A tryptophan on a loop near the end of the chain marks this site on the ribosomal silencing factor RsfS from Chlorobiaceae. Around it lie strands bearing a second tryptophan and a helical stretch rich in aromatic and leucine side chains. The binder was a nanobody, numbered sequentially rather than by an antibody scheme. All structures and outcomes here come from computation, and no affinity was measured.

Target sequence: MKSEHESNEAMVQEIEESELLAQRIAELALEKKCEVVKILDVRGLTSITDFFVIATADSERKAKASADHILDELRTEEGERPLHVEGLDSQHWILLDYVDVVVHLFLPDERRFYDLESLWSDAPTTLVG

Starting nanobody: QVQLQESGGGLVQPGGSLRLSCAASGLTSGINLLSWYRQAPGKERELVATTLSFGIAIQYADSVKGRFTISRDNAKNTVSLQMNSLKPEDTAVYYCNLKSYRDDEPYDYWGQGTQVTVSS

Computed backbone of the complex, before any changes:
Amino acid sequence: MKSEHESNEAMVQEIEESELLAQRIAELALEKKCEVVKILDVRGLTSITDFFVIATADSERKAKASADHILDELRTEEGERPLHVEGLDSQHWILLDYVDVVVHLFLPDERRFYDLESLWSDAPTTLVG
Amino acid sequence: QVQLQESGGGLVQPGGSLRLSCAASGLTSGINLLSWYRQAPGKERELVATTLSFGIAIQYADSVKGRFTISRDNAKNTVSLQMNSLKPEDTAVYYCNLKSYRDDEPYDYWGQGTQVTVSS
Repeated sequence: MKSEHESNEAMVQEIEESELLAQRIAELALEKKCEVVKILDVRGLTSITDFFVIATADSERKAKASADHILDELRTEEGERPLHVEGLDSQHWILLDYVDVVVHLFLPDERRFYDLESLWSDAPTTLVG
Repeated sequence: QVQLQESGGGLVQPGGSLRLSCAASGLTSGINLLSWYRQAPGKERELVATTLSFGIAIQYADSVKGRFTISRDNAKNTVSLQMNSLKPEDTAVYYCNLKSYRDDEPYDYWGQGTQVTVSS
């Protein structure tokens, strides 16, 4: 009984860690004035990743600054480094792959064009700001 | 130049299986979405399955969950849709779709489609 109880607590802690990471990333995006910042819970959708964080930056400069802010703060605060980083050169769609959490920073037109939220419409979604 | 070519459609009995393939020539590195859609006569095109670059995330329509599996063959640069336990309502033209961003431009490519017919 004790070993089963401890295993359940460890499972709950792991789920909370990825959700806390997603929440922290959303906060960092809001600090850089990204808009329509959402967290998509994709855990139940046969995905490898637990959460998407999707945010809009209204300019290429803001998208780059927001990506750099997230990268720098997570490295400093959490020791987290992304597995993949894509889109820093174009700055219209930036993807930061933290394995359990994938960050998507879009310019407005690209967010509407790719429409990831419709593709993962079954995911519980939280609007953070 | 990206080109998509679907194959693997055909006539199959209820409960049978088919494997669709989408050969993506000119597929670039970077962020991409590869999806399967289908369209039955008189109905709107609907999403069946989608995958984000490197298999980071996969999504299925509720109607196909547990029966269909999307996968990538890295050696052949193809994306496949394994369709098991097929039902008459799965009858449709199936389309491969690629959305990607490269060279400061968005890309949205569609294949020509492959017919799947599930009937006795």

In the starting model, the binder's CDR1 and CDR2 covered the target's Trp93, Leu95, Leu116, Leu119 and Trp120, while CDR3 lay along Glu110, Phe113 and Tyr114. Each mutant was compared with the parent sequence, meaning the best design up to that point. Substitutions always refer to the binder.

The first mutant, Y101K, replaced a CDR3 tyrosine that touched the target's Ser90 and Glu110 and hydrogen-bonded to His92. Predicted binding was about the same, and the parent sequence stayed. The lysine formed a salt bridge with Glu110 and lay against Phe113 and Tyr114, perhaps just offsetting contacts lost at His92, Leu119 and Trp120.

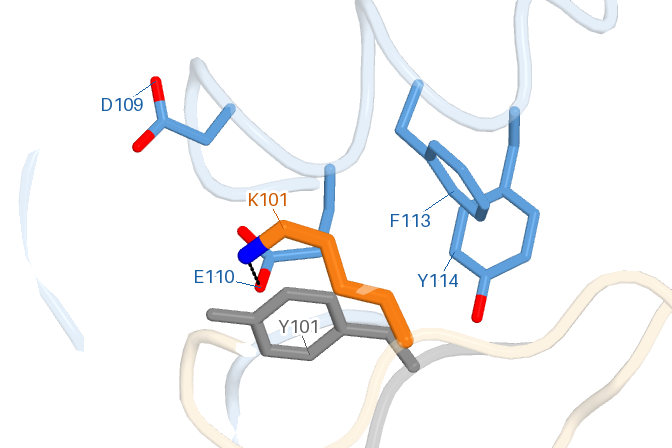
Y101K near target Glu110, Phe113 and Tyr114, with the old side chain gray (overlaid on the new pose), the new one orange and target residues blue. Only one of the repeated predictions is pictured each time, with dashes for its possible hydrogen bonds; the text counts only contacts that most of the models share.

P106I changed a CDR3 proline that rested on the target's Phe113. It was predicted to diminish binding sharply and was dropped. The complex could not be modelled reliably, so the cause is uncertain, though a bulky, branched side chain may fit this spot poorly.

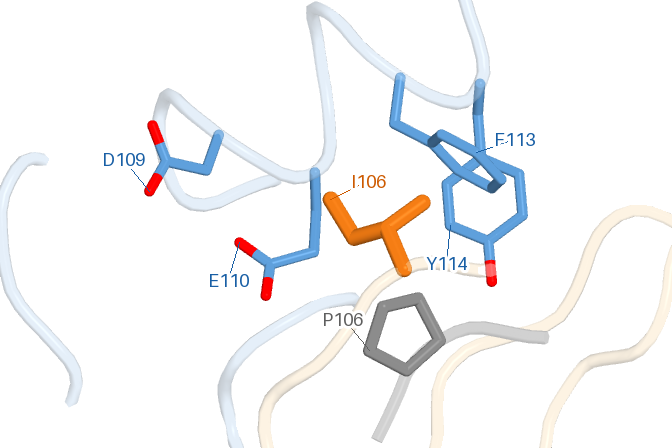
P106I beside target Glu110, Phe113 and Tyr114.

In CDR1, G30N added a side chain where glycine had only grazed the target's Glu86. A large boost in binding was predicted, and this mutant became the parent sequence. The asparagine hydrogen-bonded to Glu86, and the binder's Leu52 and Phe54 gained contacts nearby, although Tyr101 left His92. An amide can donate a hydrogen bond to a carboxylate, which probably helped seat the loop.

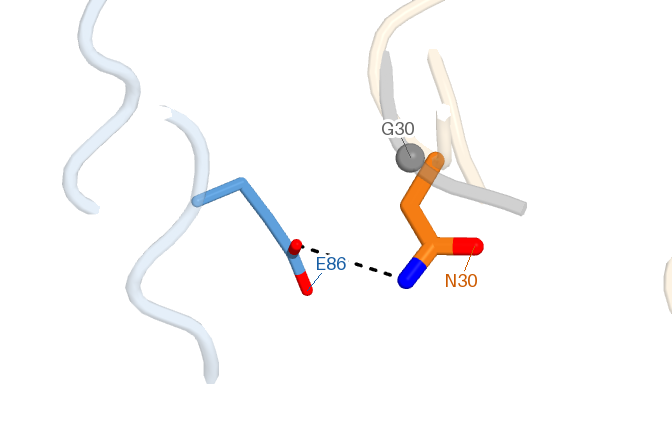
G30N with target Glu86.

The next mutant combined T50R, G55N, D104Y and P106W. In the binder, Thr50 had touched the target's Trp120, Gly55 had brushed Ile48, Asp104 had met Ser90 and His92, and Pro106 had lain on Phe113 and Tyr114. Together they were predicted to diminish binding greatly and were discarded. No dependable pose emerged. All four added bulk, but none could be blamed individually.

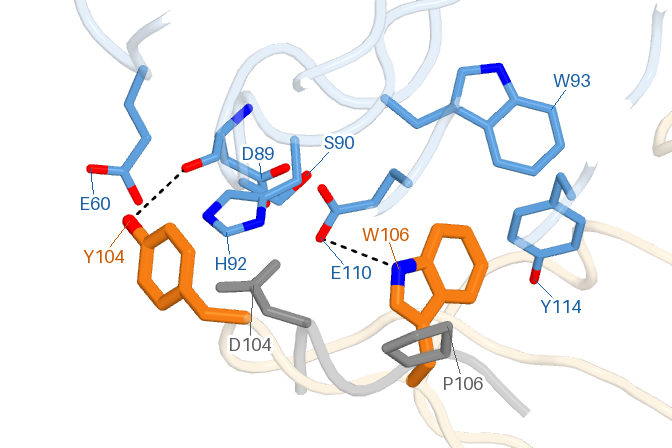
P106W and D104Y among target Ser90, His92, Glu110 and Tyr114.

N30R, Y101H, P106Y and D108W also came together. They replaced the asparagine bonded to the target's Glu86, a tyrosine now only skimming Ser90 and Tyr114, the proline on Phe113 and Tyr114, and an aspartate at the edge of Phe113. Predicted binding fell steeply, and the set was rejected. The binder's Arg30 made a salt bridge with Glu86, His101 bonded to Tyr114, Tyr106 bonded to Glu110, and Trp108 reached Phe113. However, its Leu33 lost the target's Leu119 and Trp120, suggesting that the new polar contacts came at the expense of hydrophobic ones.

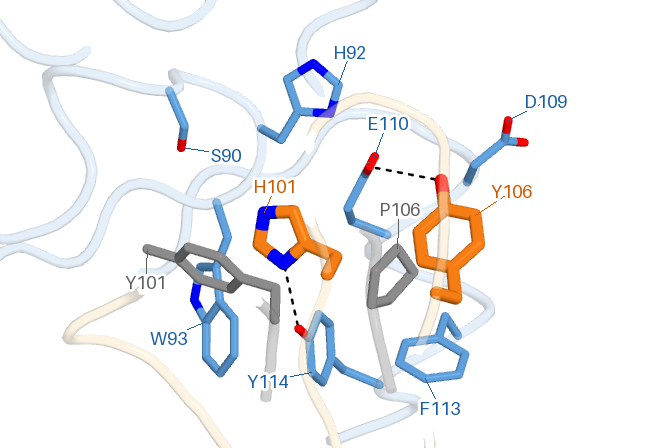
Y101H and P106Y near target His92, Glu110, Phe113 and Tyr114.

Y101W enlarged that same loosely engaged tyrosine, which lay near the target's Gly87, Ser90, Trp93 and Tyr114. The mutant was predicted to diminish binding and was not kept. Tryptophan spread across Asp109, Glu110, Phe113 and Tyr114, while other binder residues lost Leu119 and Ser90. The larger ring may have nudged the nanobody out of position.

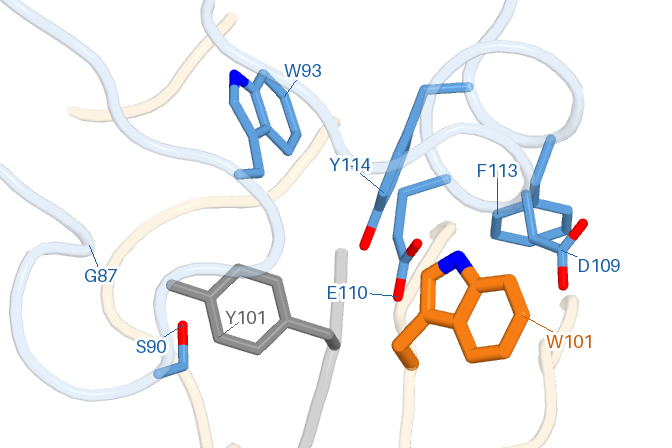
Y101W with target Ser90, Glu110, Phe113 and Tyr114.

N30D exchanged the amide bonded to the target's Glu86 for a carboxylate of similar size. This too was predicted to diminish binding, so Asn30 stayed. The aspartate left Glu86 and merely brushed Ser90, and the binder's Leu33 lost Leu119 and Trp120. Repulsion between the two acids, with no donor left for the hydrogen bond, was the likely cause.

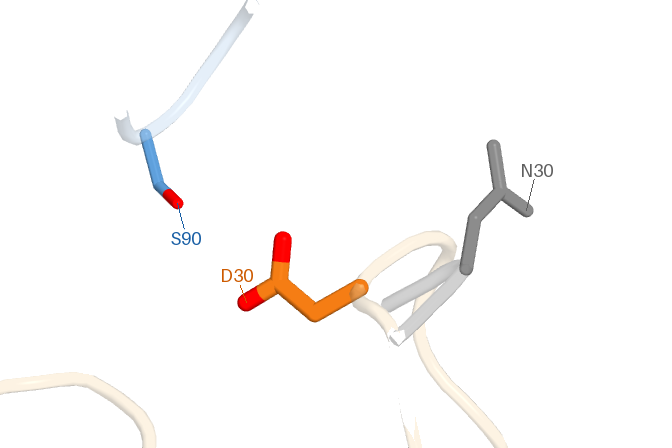
N30D near target Ser90, with the old binder overlaid on the new pose.

L33G removed a CDR1 side chain nestled among the target's Trp93, Leu116, Leu119 and Trp120. The prediction was a severe loss of binding, and leucine was retained. The mutant had no trustworthy placement on the target. Glycine presumably left a hole in the hydrophobic center and may also have loosened the loop.

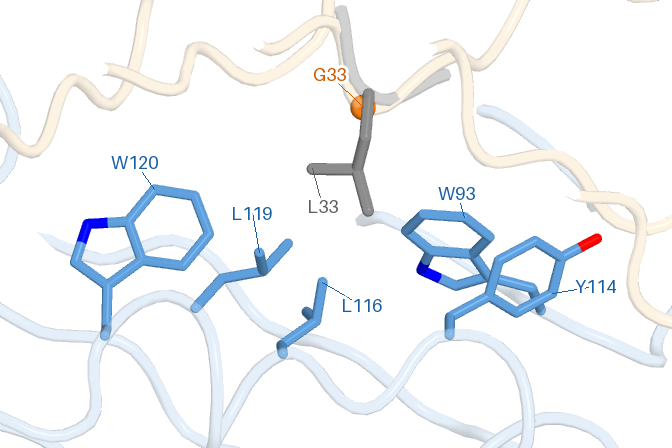
L33G by target Trp93, Leu116, Leu119 and Trp120, overlaid on the earlier design's pose.

Another mutant carried I31F, L52F, P106N and Y107F. The binder's Ile31 had contacted the target's Glu86, Trp93 and Leu95, and its Leu52 the target's Phe52, Trp93 and His104. Pro106 had covered Phe113 and Tyr114, and Tyr107 had scarcely reached Phe113. The combination was predicted to diminish binding and was set aside. The new ring at 52 added Leu116 and Trp120, and Asn106 hydrogen-bonded to Glu110 and Tyr114, while positions 31 and 107 kept their partners. But the binder's Asn30 lost Glu86 and its Leu33 lost Leu116, possibly through crowding by the added rings.

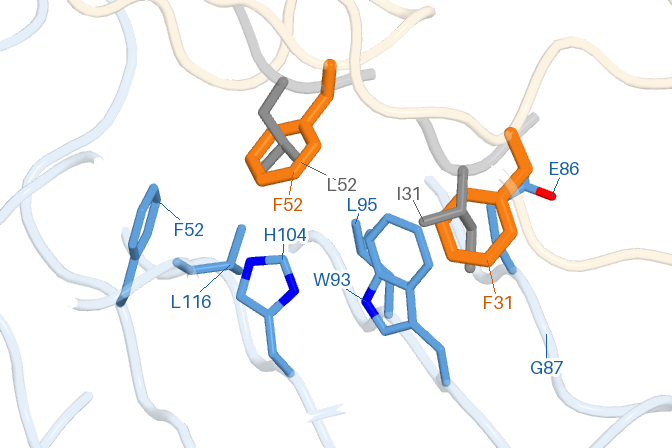
L52F and I31F among target Phe52, Trp93, Leu95 and His104.

F54I replaced a CDR2 ring lying against the target's His84 and Glu86. Modelled binding diminished, and the phenylalanine stayed. Isoleucine reached only His84, so a broad, flat side chain seemed better able to span this patch.

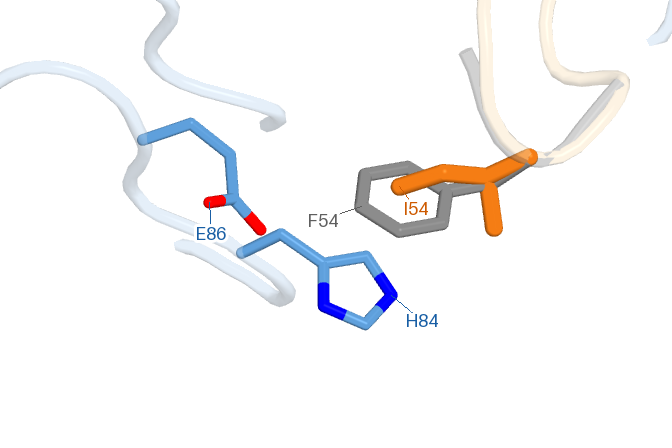
F54I with target His84 and Glu86.

P106N was then made alone, replacing the proline on the target's Phe113 and Tyr114. It was predicted to boost binding and entered the parent sequence. Asparagine kept both contacts and added hydrogen bonds to Glu110 and Tyr114. The binder's Tyr101 regained its bond to His92, although Asn30 lost its bond to Glu86. A compact polar group apparently suited this spot better than isoleucine, and the earlier setback with P106N probably arose from the accompanying substitutions.

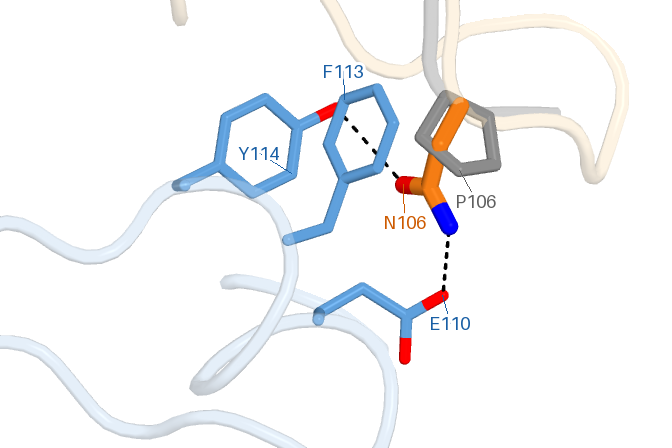
P106N with target Glu110, Phe113 and Tyr114.

I31L, L52I, I58T and R102E were tested as a group. The binder's Ile31 had touched the target's Trp93 and Leu95, and its Leu52 those two plus Phe52 and His104. The backbone of Ile58 had bonded to Ser47, while Arg102 had no lasting partner. Binding was predicted to gain a further boost, and all four were carried forward. Leu31 added Glu86, Ile52 settled among Trp93, Leu116 and Trp120, and the backbone bond at 58 moved to Thr46. Glu102 remained free, and the binder's Asn30 and Phe54 lost their contacts around Glu86. Better hydrophobic fit was plausible, but no single substitution could be credited.

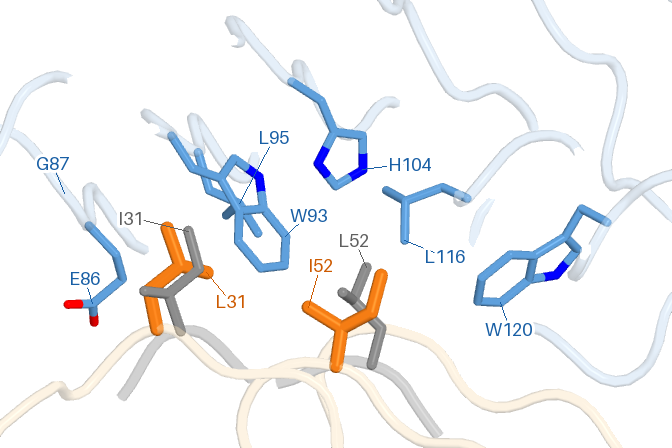
L52I and I31L among target Trp93, Leu95, Leu116 and Trp120.

I56S shortened a CDR2 side chain that sat on the target's Leu95 and Val102. It left predicted binding essentially unchanged and was not adopted. Serine turned to Ile48, while the binder's Phe54 took up Leu95, His84 and Glu86, which may have compensated.

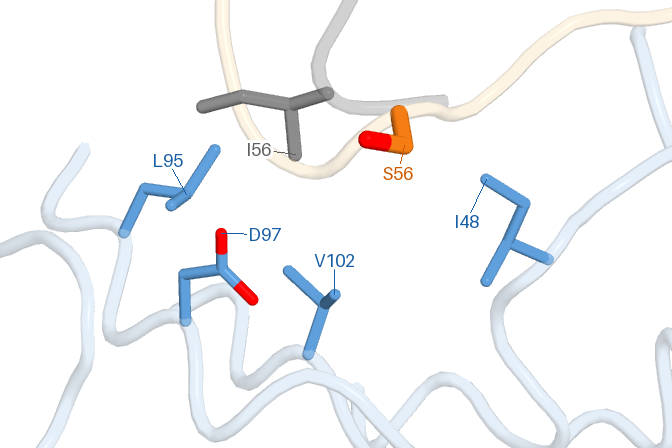
I56S near target Ile48, Leu95 and Val102.

N30F, L33M, I56D and A57M followed. The binder's Asn30 by now only grazed the target's Glu86, Leu33 touched Tyr114, Leu116 and Leu119, Ile56 touched Leu95 and Val102, and Ala57 touched the target's Phe52 and Trp120. This set was predicted to diminish binding and was dropped. Phe30 gained nothing, Met33 kept only Tyr114, Asp56 shifted to Ile48, and Met57 lost Trp120. Thinner hydrophobic coverage was a likely reason, though the four effects could not be separated.

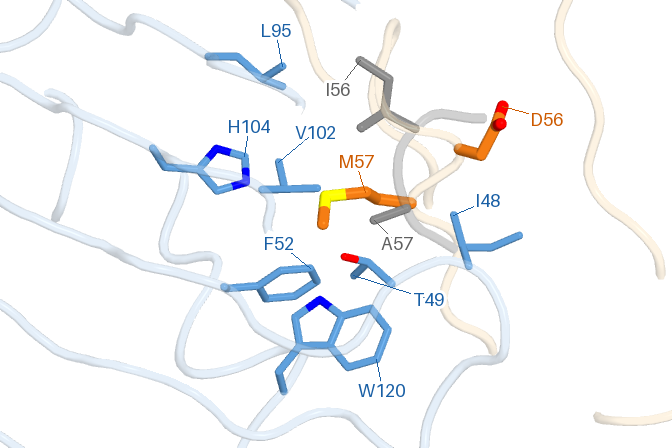
A57M and I56D near target Ile48, Phe52, Leu95 and Trp120.

K99V altered a CDR3 lysine lying against the target's Phe113 and Tyr114. Predicted binding diminished drastically, so lysine stayed. Valine touched the same two rings, leaving the local contacts unable to explain the result. The distant framework residues Tyr60 and Lys65 lost the target's Thr46, hinting at a shift of the whole nanobody.

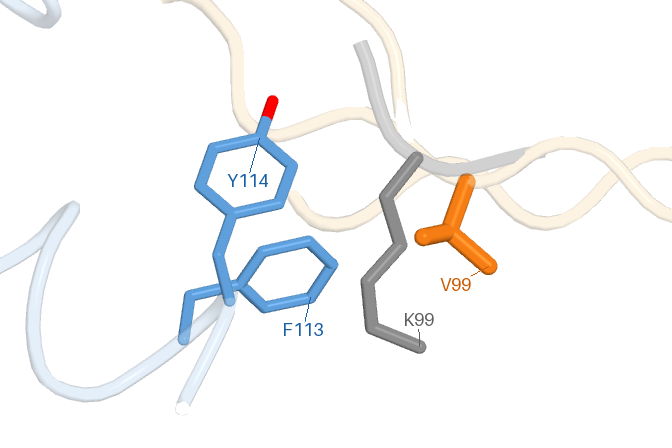
K99V with target Phe113 and Tyr114.

D108T replaced a CDR3 aspartate in contact with the target's Phe113. No real change in binding was predicted, and the parent sequence stood. Threonine hardly reached the ring, while the binder's Lys99 gained a hydrogen bond to the Phe113 backbone, perhaps an even trade.

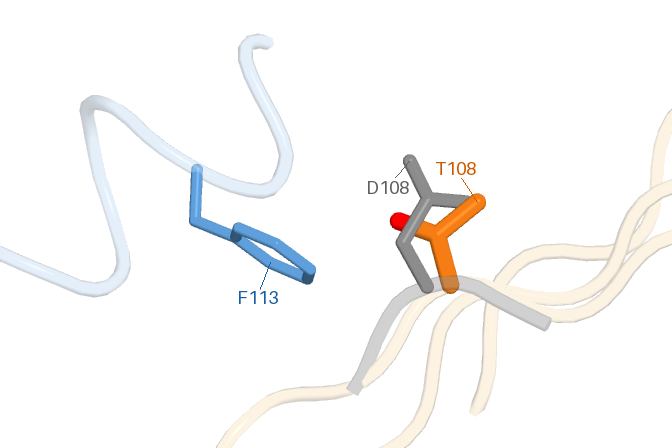
D108T with target Phe113.

N106G removed the amide that bonded to the target's Glu110 and Tyr114 and lay on Phe113. It was predicted to diminish binding and was rejected. Glycine made neither bond and only skimmed Phe113, and contacts with Thr46 were also lost. This suggested that asparagine contributed through its own side chain, beyond simply displacing proline.

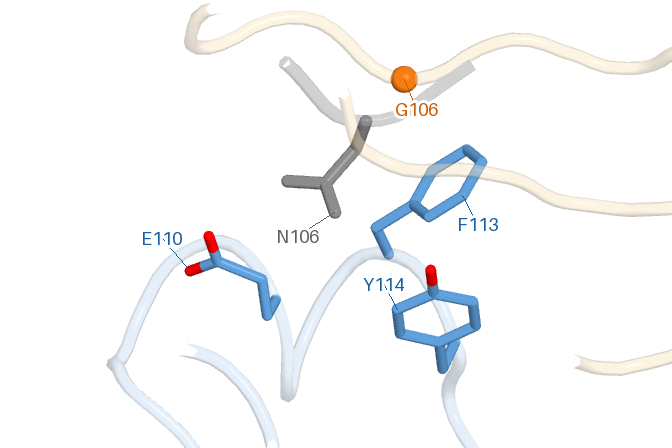
N106G with target Glu110, Phe113 and Tyr114.

The best design carried G30N, I31L, L52I, I58T, R102E and P106N. It had a confidently modelled interface and was predicted to bind far better than the starting nanobody.

Final nanobody: QVQLQESGGGLVQPGGSLRLSCAASGLTSNLNLLSWYRQAPGKERELVATTISFGIATQYADSVKGRFTISRDNAKNTVSLQMNSLKPEDTAVYYCNLKSYEDDENYDYWGQGTQVTVSS

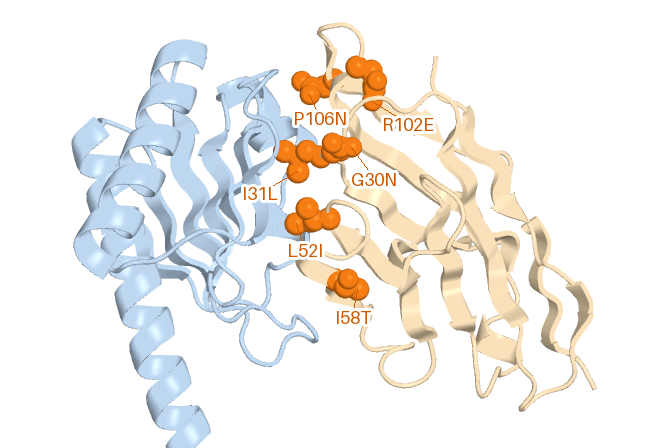
The final complex, with the target pale blue, the binder pale orange and side chains that differ from the start shown as orange spheres.

The predictions favored a binder that covered the target's Trp93, Leu95, Leu116, Leu119 and Trp120 with medium-sized aliphatic side chains at 31, 33 and 52, above all Leu33. Along the target's helix, they favored Lys99 against Phe113 and Tyr114, and a compact amide at 106 bonding to Glu110 and Tyr114. Beside the target's Glu86, asparagine at 30 and phenylalanine at 54 were preferred when tested, although neither kept a firm contact in the final model. Positions 56 and 108 tolerated small polar residues, and 101 tolerated lysine. The changes to avoid were glycine at 33, valine at 99, isoleucine or glycine at 106, tryptophan at 101 and an acid facing Glu86. Extra contacts from large side chains did not improve predicted binding where they came with losses in the hydrophobic center.